# A minibinder against Halanaerobiales acylphosphatase

Target, acylphosphatase from Halanaerobiales: MESKVRKHLYISGHVQGVGFRWYTNQQANNLGITGWVKNLNDGRVEAVLVGDKLKVNKMIDLIKQGSPLSEVEDLEIIDEEFQDEFSKFKVKY

Starting design, a 91-residue minibinder: QFFSKEEALRILREKLRKYRRKLRRLRRKRRREKDPKKRRDLRNQAKQYERAIRVVERLLAIVAAVNDGDEETVKKLNKLVIMLLDDDDDI

This is the structural model for those sequences.
Amino acid sequence: MESKVRKHLYISGHVQGVGFRWYTNQQANNLGITGWVKNLNDGRVEAVLVGDKLKVNKMIDLIKQGSPLSEVEDLEIIDEEFQDEFSKFKVKY
Amino acid sequence: QFFSKEEALRILREKLRKYRRKLRRLRRKRRREKDPKKRRDLRNQAKQYERAIRVVERLLAIVAAVNDGDEETVKKLNKLVIMLLDDDDDI
Repeated sequence: MESKVRKHLYISGHVQGVGFRWYTNQQANNLGITGWVKNLNDGRVEAVLVGDKLKVNKMIDLIKQGSPLSEVEDLEIIDEEFQDEFSKFKVKY
Repeated sequence: QFFSKEEALRILREKLRKYRRKLRRLRRKRRREKDPKKRRDLRNQAKQYERAIRVVERLLAIVAAVNDGDEETVKKLNKLVIMLLDDDDDI
């Protein structure tokens, strides 16, 4: 059994227009995580992270830290059933 | 890869103009919107850009004041400018 996970995140704070999606994309690529990140109309950022359990947990720690110009105030994490549906990590618009 | 001081200032000024335009569009859209939930979402988006504008304004002032010989600060500022350049957001 593989230790792959799918996590769905909602990120609140000062997270739009401050390089957060670029930061998330860079960290995901460095860790070999697939999925996506996008800005929501309510001011939050939404992300789906798919990959090795330990790498995804590391990614979540990096997201909590946030990009240098951002301020993450809250993070909601939803565990979802793993599906090997993404070939790369993308910034969605 | 690394921008001169002049190029960094140009990039930041253009980003500031772009964010100010986005903020104006959000405020216009909110004035016309009747649905309370959508009005709140637009207000929250506008707040994001108000804060982002202050960040860009502060960064612009720092870049303008940087000493040419402070290589470490110049490198850090270039990384931030690149990060903002790649964070394109159409609203």

The site centred on the target's loop from Gly13 to Gly19, flanked by Arg21 and Trp22, the turn around Asn41, and Pro68 and Leu69. The binder met it mainly with helix 2, helix 3 and an acidic tail, and served as the first reference for mutations. All structures and binding effects here are model predictions, and experiments might show otherwise.

## Helix 3, the tail and their helix 2 partners

The first variant was R51E+M83E+D88A. Arg51 had hydrogen bonded to the target's His14, Met83 had packed against its Gly19, Trp22 and Pro68, and Asp88 had grazed its Arg21 and Tyr93. The combination appeared to impair predicted binding severely, leaving no reliable pose. Putting a carboxylate in methionine's nonpolar niche was a plausible cause, though not an isolated one.

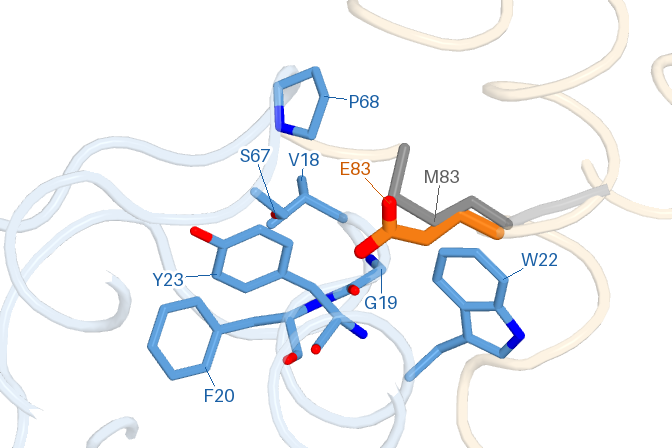
M83E overlaid on the earlier pose near Gly19, Trp22 and Pro68, with the old side chain gray, the new orange and target residues blue. In every panel, a dashed line is a polar contact in that particular model; the text goes by what most predictions agree on, which may be fewer bonds.

L84F enlarged a helix 3 leucine that lay against the target's Val18 and Leu69. The variant was predicted to lose much of its affinity, and could not be placed with confidence. The space probably could not accommodate a rigid ring.

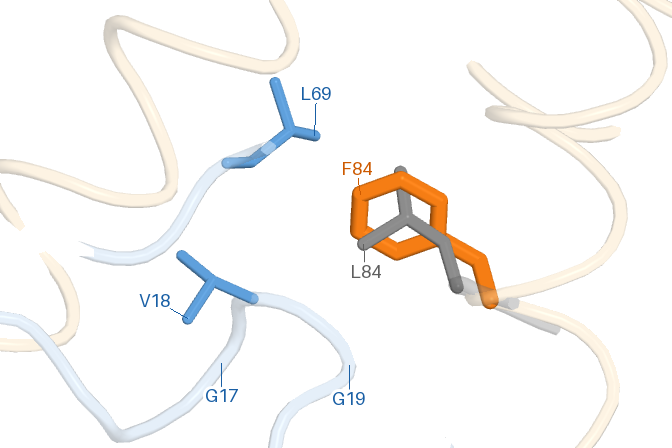
L84F beside the target's Val18 and Leu69.

In the tail, D89P replaced an aspartate salt-bridged to the target's Arg21. After this mutation, the binder showed a loss in modelled affinity. Proline rested on the target's Tyr93 instead, apparently a poor trade for the charge pair.

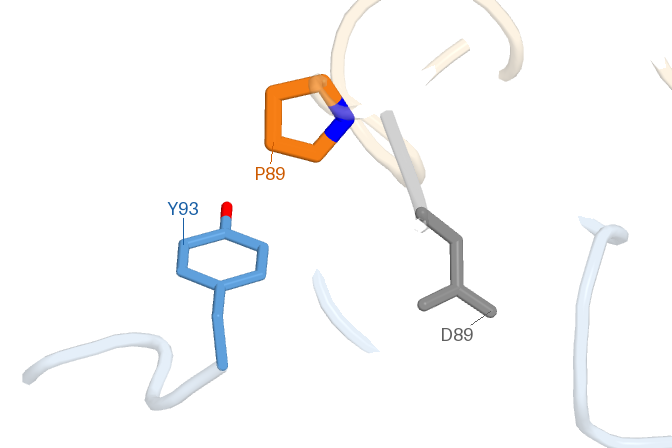
D89P near the target's Tyr93, with the old binder overlaid on the new pose.

Q48E+L80M+D88I altered Gln48, which hydrogen bonded to the target backbone at Gly13, Val15, Gln16 and Gly43, along with Leu80, on the target's Pro68 and Leu69, and the peripheral Asp88. This variant was dropped, with far worse predicted binding and no dependable pose. Glutamate cannot donate hydrogen bonds as glutamine does, which may have contributed.

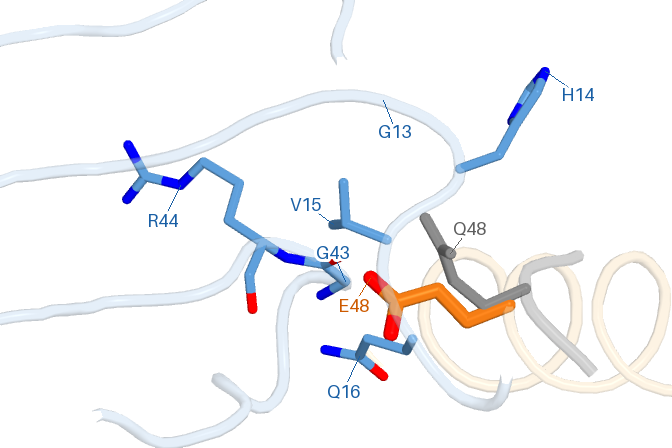
Q48E overlaid on the earlier pose, by the target's Gly13 to Gln16 and Gly43.

Q45F+L80S changed a glutamine bonded to the backbone of the target's Asn41, and the leucine covering its Pro68 and Leu69. Against the reference, the variant was computed to bind far more weakly. No convincing pose emerged, and either the lost hydrogen bond or the lost nonpolar cover could have been responsible.

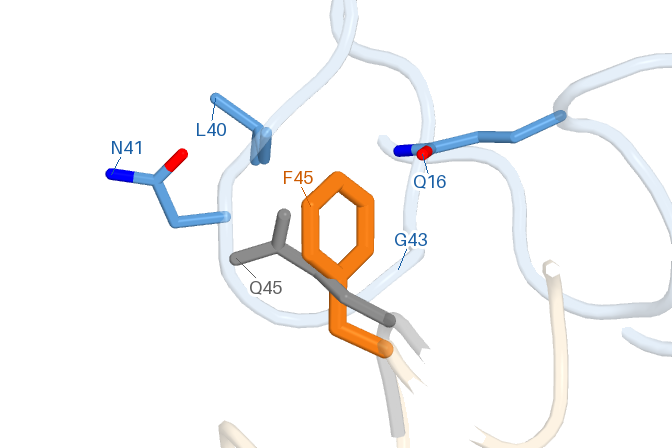
Q45F among the target's Gln16, Leu40, Asn41 and Gly43.

L84S+D87L exchanged the leucine on the target's Val18 and Leu69, and an aspartate that engaged its Gly19 backbone and Arg21. The modelled grip was much looser than before, with no settled pose. Both mutations seemed mismatched, putting a small polar group on a greasy patch and a hydrocarbon at a polar site.

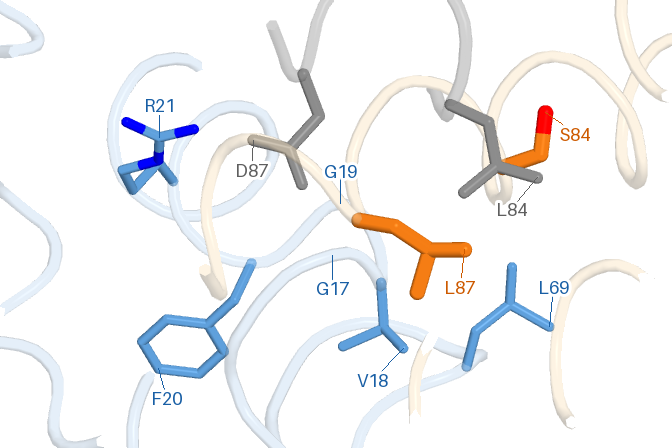
L84S+D87L overlaid on the earlier pose, near the target's Val18, Gly19, Arg21 and Leu69.

D41N+M83N placed amides at Asp41, which lay against the target's Asn41 and Asp42, and at Met83, beside its Trp22 and Pro68. The pair appeared to weaken predicted binding greatly, and the pose became uncertain. I suspected the short, polar Asn83, but neither mutation was tested alone.

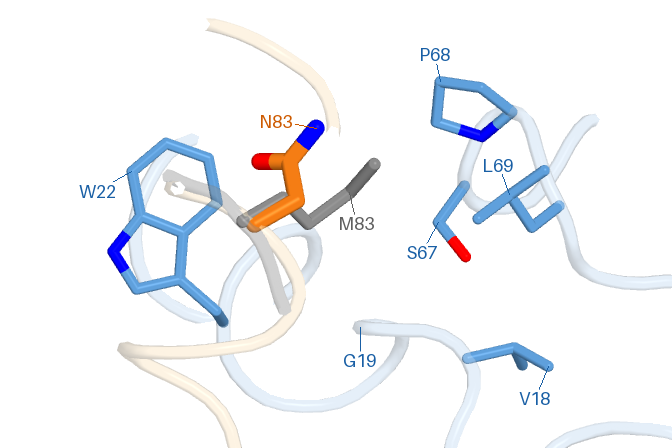
M83N near the target's Gly19, Trp22 and Pro68.

M83A+D88V trimmed the same methionine and replaced the lightly engaged Asp88. The variant was expected to lose a great deal of affinity, and had no trustworthy pose. Alanine would probably leave a gap between the target's Trp22 and Pro68, although Val88 could have shared the blame.

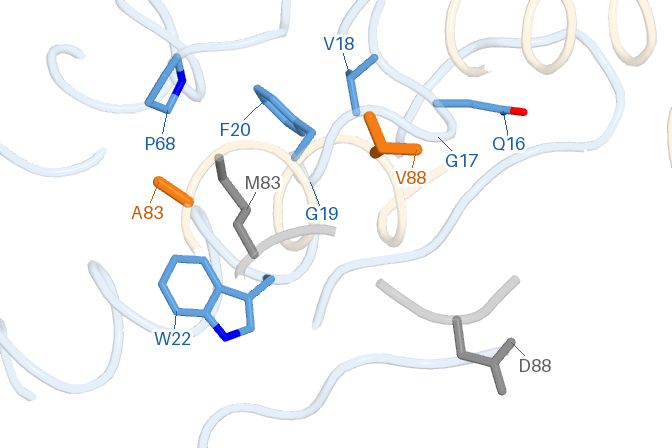
M83A+D88V overlaid on the earlier pose, by the target's Gly19, Trp22 and Pro68.

## Helix 2 along the glycine-rich loop

V55L lengthened a valine that sat against the target's Leu69. Afterwards, the binder showed lower predicted affinity than the reference. Leu55 only brushed the target's Val18 and Leu69, while Leu80 lost contact with Leu69 and Gln48 with Gly43. Although Gln45 gained a hydrogen bond to the target's Gln16, the larger side chain seemed to have unsettled the fit.

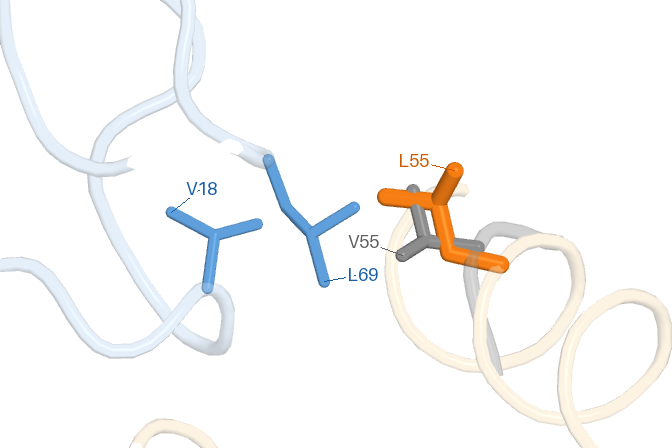
V55L beside the target's Val18 and Leu69.

R51H changed the arginine that both packed against and hydrogen bonded to the target's His14. It was a keeper, with far better predicted binding, and became the reference. His51 retained the packing without the hydrogen bond, and Gln48 lost its bond to the target's Gly43, so the contacts did not explain the gain. Perhaps a compact ring suited His14 better than a long, flexible cation.

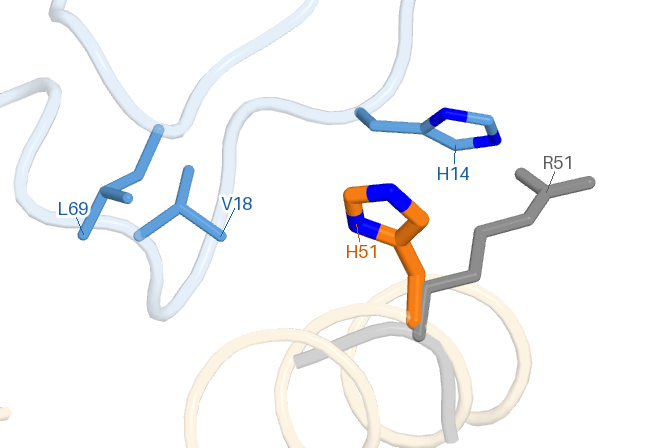
R51H with the target's His14, Val18 and Leu69.

On that background, Q48S+L80M shortened the glutamine bonded to the backbone of the target's Gly13, Val15 and Gln16, and replaced the leucine on its Pro68 and Leu69. Compared with the reference, the variant was modelled as binding much more weakly. Ser48 merely skimmed the loop, and Met80 hardly reached Leu69. Serine was probably too short for the backbone bonds, but both positions had lost contact.

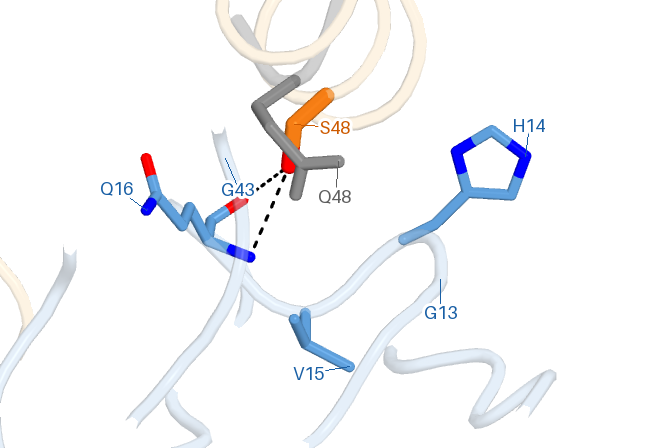
Q48S facing the target's Gly13 to Gln16 and Gly43.

Q48Y changed that loop-binding glutamine alone. The predicted grip was far looser, with no credible pose. Tyrosine presumably could neither fit nor reproduce the amide's bonds. Taken with the glutamate and serine variants, this suggested a need for both glutamine's length and its amide.

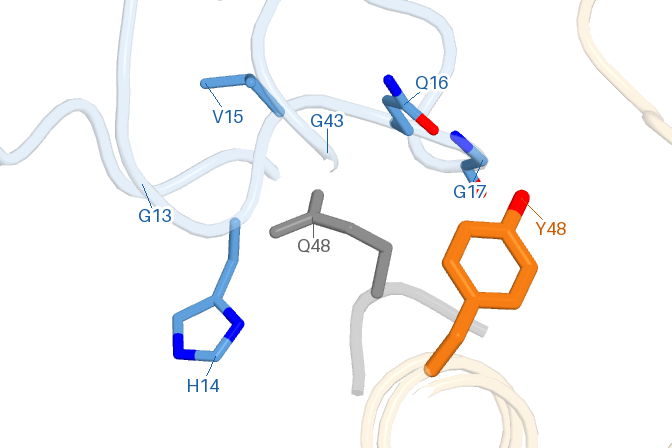
Q48Y against the target's Gly13 to Gly17 and Gly43.

## Around Arg21 and Trp22

L84Q+D87I+D89E involved the leucine on the target's Val18 and Leu69 and both aspartates paired with its Arg21. In this reference, Asp87 also bonded to the target's Gly19 and Phe20 backbone, and Asp89 to its Asn39. The mutations appeared to damage predicted binding badly, and no reliable pose remained. Glu89 preserved its charge, making the polarity reversals at 84 and 87 the likelier causes.

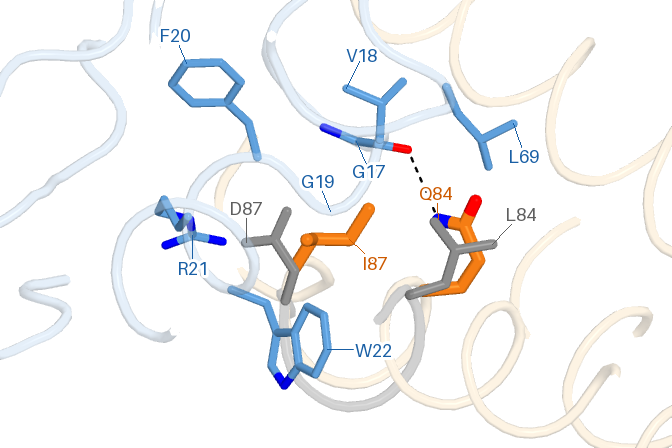
L84Q+D87I near the target's Val18 to Trp22 and Leu69.

Q45T+H51T+M83F changed Gln45, by then only loosely touching the target's Asn41 region, His51 on its His14, and Met83 between its Trp22 and Pro68. The variant was predicted to lose affinity heavily, and its placement was uncertain. Thr51 gave up the ring and Phe83 the flexible chain, but their effects could not be separated.

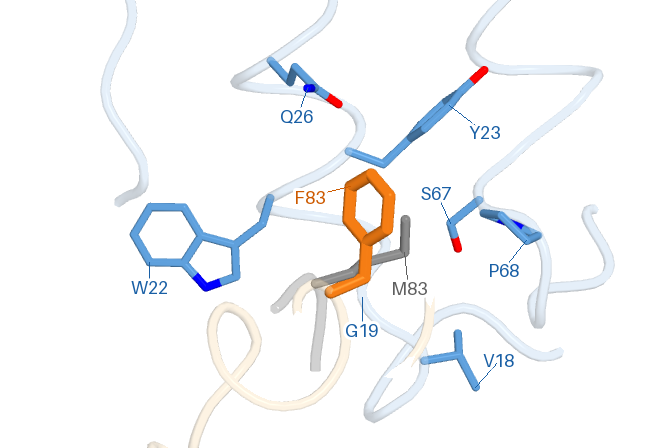
M83F among the target's Gly19, Trp22, Tyr23 and Pro68.

I82L rearranged a side chain that just grazed the target's Trp22. The binder then showed roughly equal predicted affinity to the reference, which was retained. Leu82 made no persistent target contact, suggesting that the light touch had mattered little.

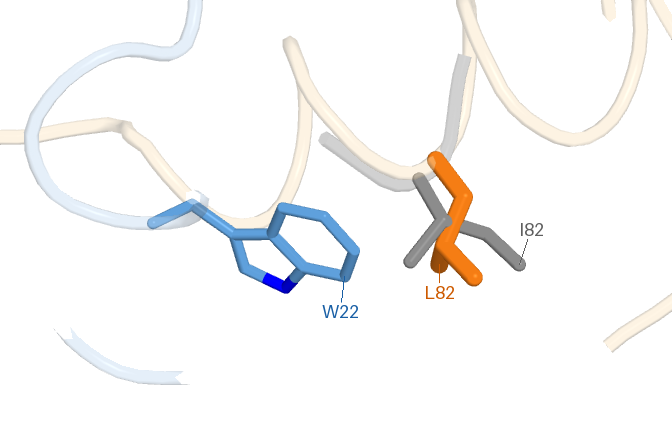
I82L near the target's Trp22.

L85K+D86N altered Leu85, which had no lasting target contact, and Asp86, which packed against and hydrogen bonded to the target's Trp22. The variant was kept as the new reference, with better predicted binding. Asn86 held the packing but not the hydrogen bond, and Lys85 stayed off the target. Elsewhere, Gln45 bonded to the target's Gln16, while Asp41 approached its like-charged Asp42. Reducing the negative charge next to the acidic tail may have helped, but the contacts offered no clear explanation.

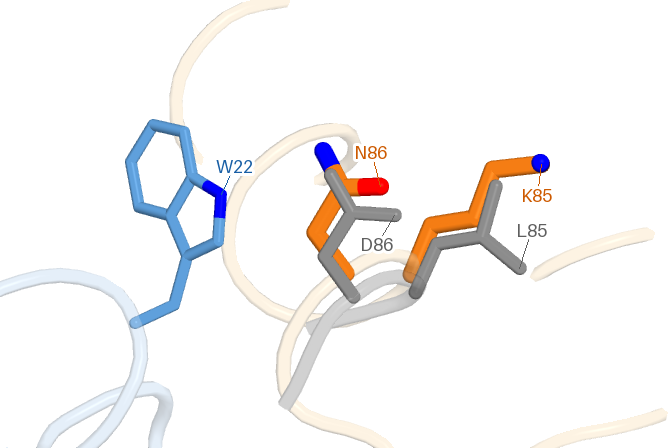
L85K+D86N with the target's Trp22.

D87L now tested by itself the aspartate that bonded to the target's Gly19 backbone, paired with Arg21 and touched Trp22. Set against the reference, this variant was computed to bind far more weakly. Leucine kept only the packing on Gly19, and new contacts from Gln45, Gln48 and Met83 did not compensate. The carboxylate seemed essential, consistent with the earlier variants carrying leucine or isoleucine here.

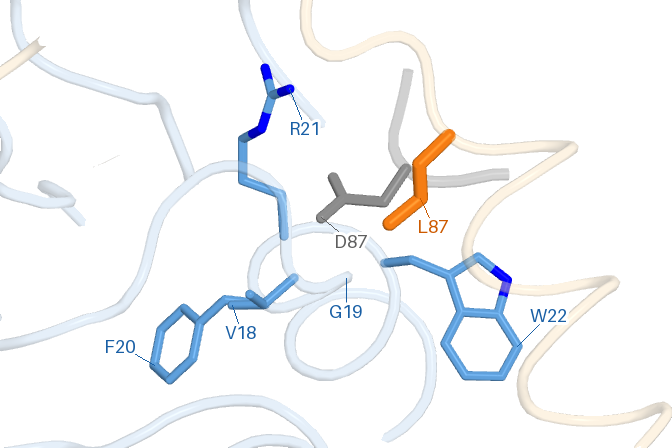
D87L beside the target's Gly19, Phe20, Arg21 and Trp22.

## The rim near Gln16 and Asn41

L42A+N67D+I91D changed Leu42, which brushed the target's Asn41, and two binder loop residues without steady target contacts. The modelled grip was tighter than before, and all three mutations entered the reference. Ala42 still only grazed Asn41 and neither aspartate engaged the target, but the binder's Tyr49 now packed on the target's Gln16. Any benefit was probably indirect and could not be assigned to one mutation.

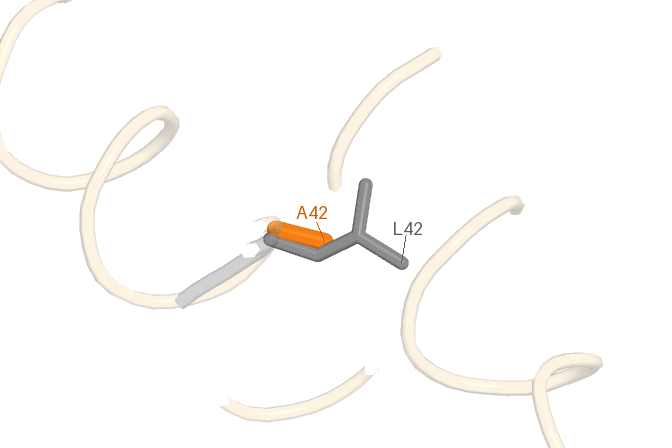
L42A, with no target residue close enough to be drawn.

N44D+Y49L+D91T replaced Asn44, at the fringe of the target's Asp42, Tyr49 on its Gln16, and the noncontacting Asp91. The set appeared to impair predicted binding and was not retained. Asp44 stayed marginal, Thr91 remained off the target, and Leu49 lost the Gln16 contact. Gln45 also traded its bonds to the target's Gln16 and Leu40 for one to Asn41. Losing the aromatic packing, or placing another acid near Asp42, could account for the decline.

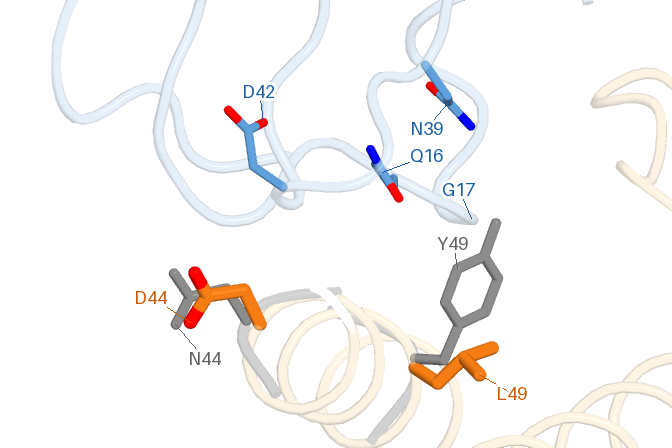
N44D+Y49L near the target's Gln16, Asn39 and Asp42.

## What the target wants from a binder

The best design carried L42A+R51H+N67D+L85K+D86N+I91D. It was predicted to bind far better than the start, with a confidently modelled interface.

Final sequence: QFFSKEEALRILREKLRKYRRKLRRLRRKRRREKDPKKRRDARNQAKQYEHAIRVVERLLAIVAAVDDGDEETVKKLNKLVIMLKNDDDDD

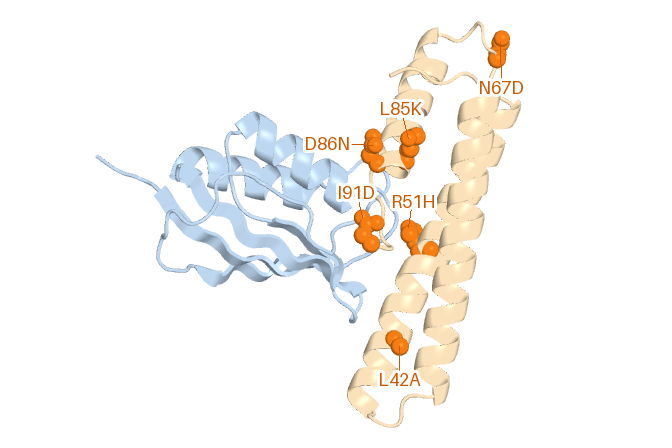
The final complex, with the target pale blue, the binder pale orange and side chains that differ from the start as orange spheres.

The predictions favored two polar anchors on the binder: glutamine at 48 for the backbone of the target's Gly13, Val15 and Gln16, and aspartate at 87 for its Gly19 and Phe20 backbone and Arg21. Asp89 supported the latter with another salt bridge. Against the target's His14, histidine at 51 was strongly preferred to arginine.

They also favored closely fitted nonpolar side chains over the target's Val18, Trp22, Pro68 and Leu69. Val55 and Leu84 each did better than a larger replacement. Leu80 and Met83 looked worth preserving, as did Tyr49 on the target's Gln16, although all three were changed only in combinations. The binder's Tyr19 and Ala52 lay against the target's Gly17 but went untested.

The changes to avoid, on these predictions, were extra bulk at 55 or 84, hydrocarbons in place of the acids at 87 and 89, any departure from Gln48, and probably small or polar residues in the nonpolar patch. Peripheral binder positions such as 42, 67, 82, 85, 86 and 91 left more room for variation.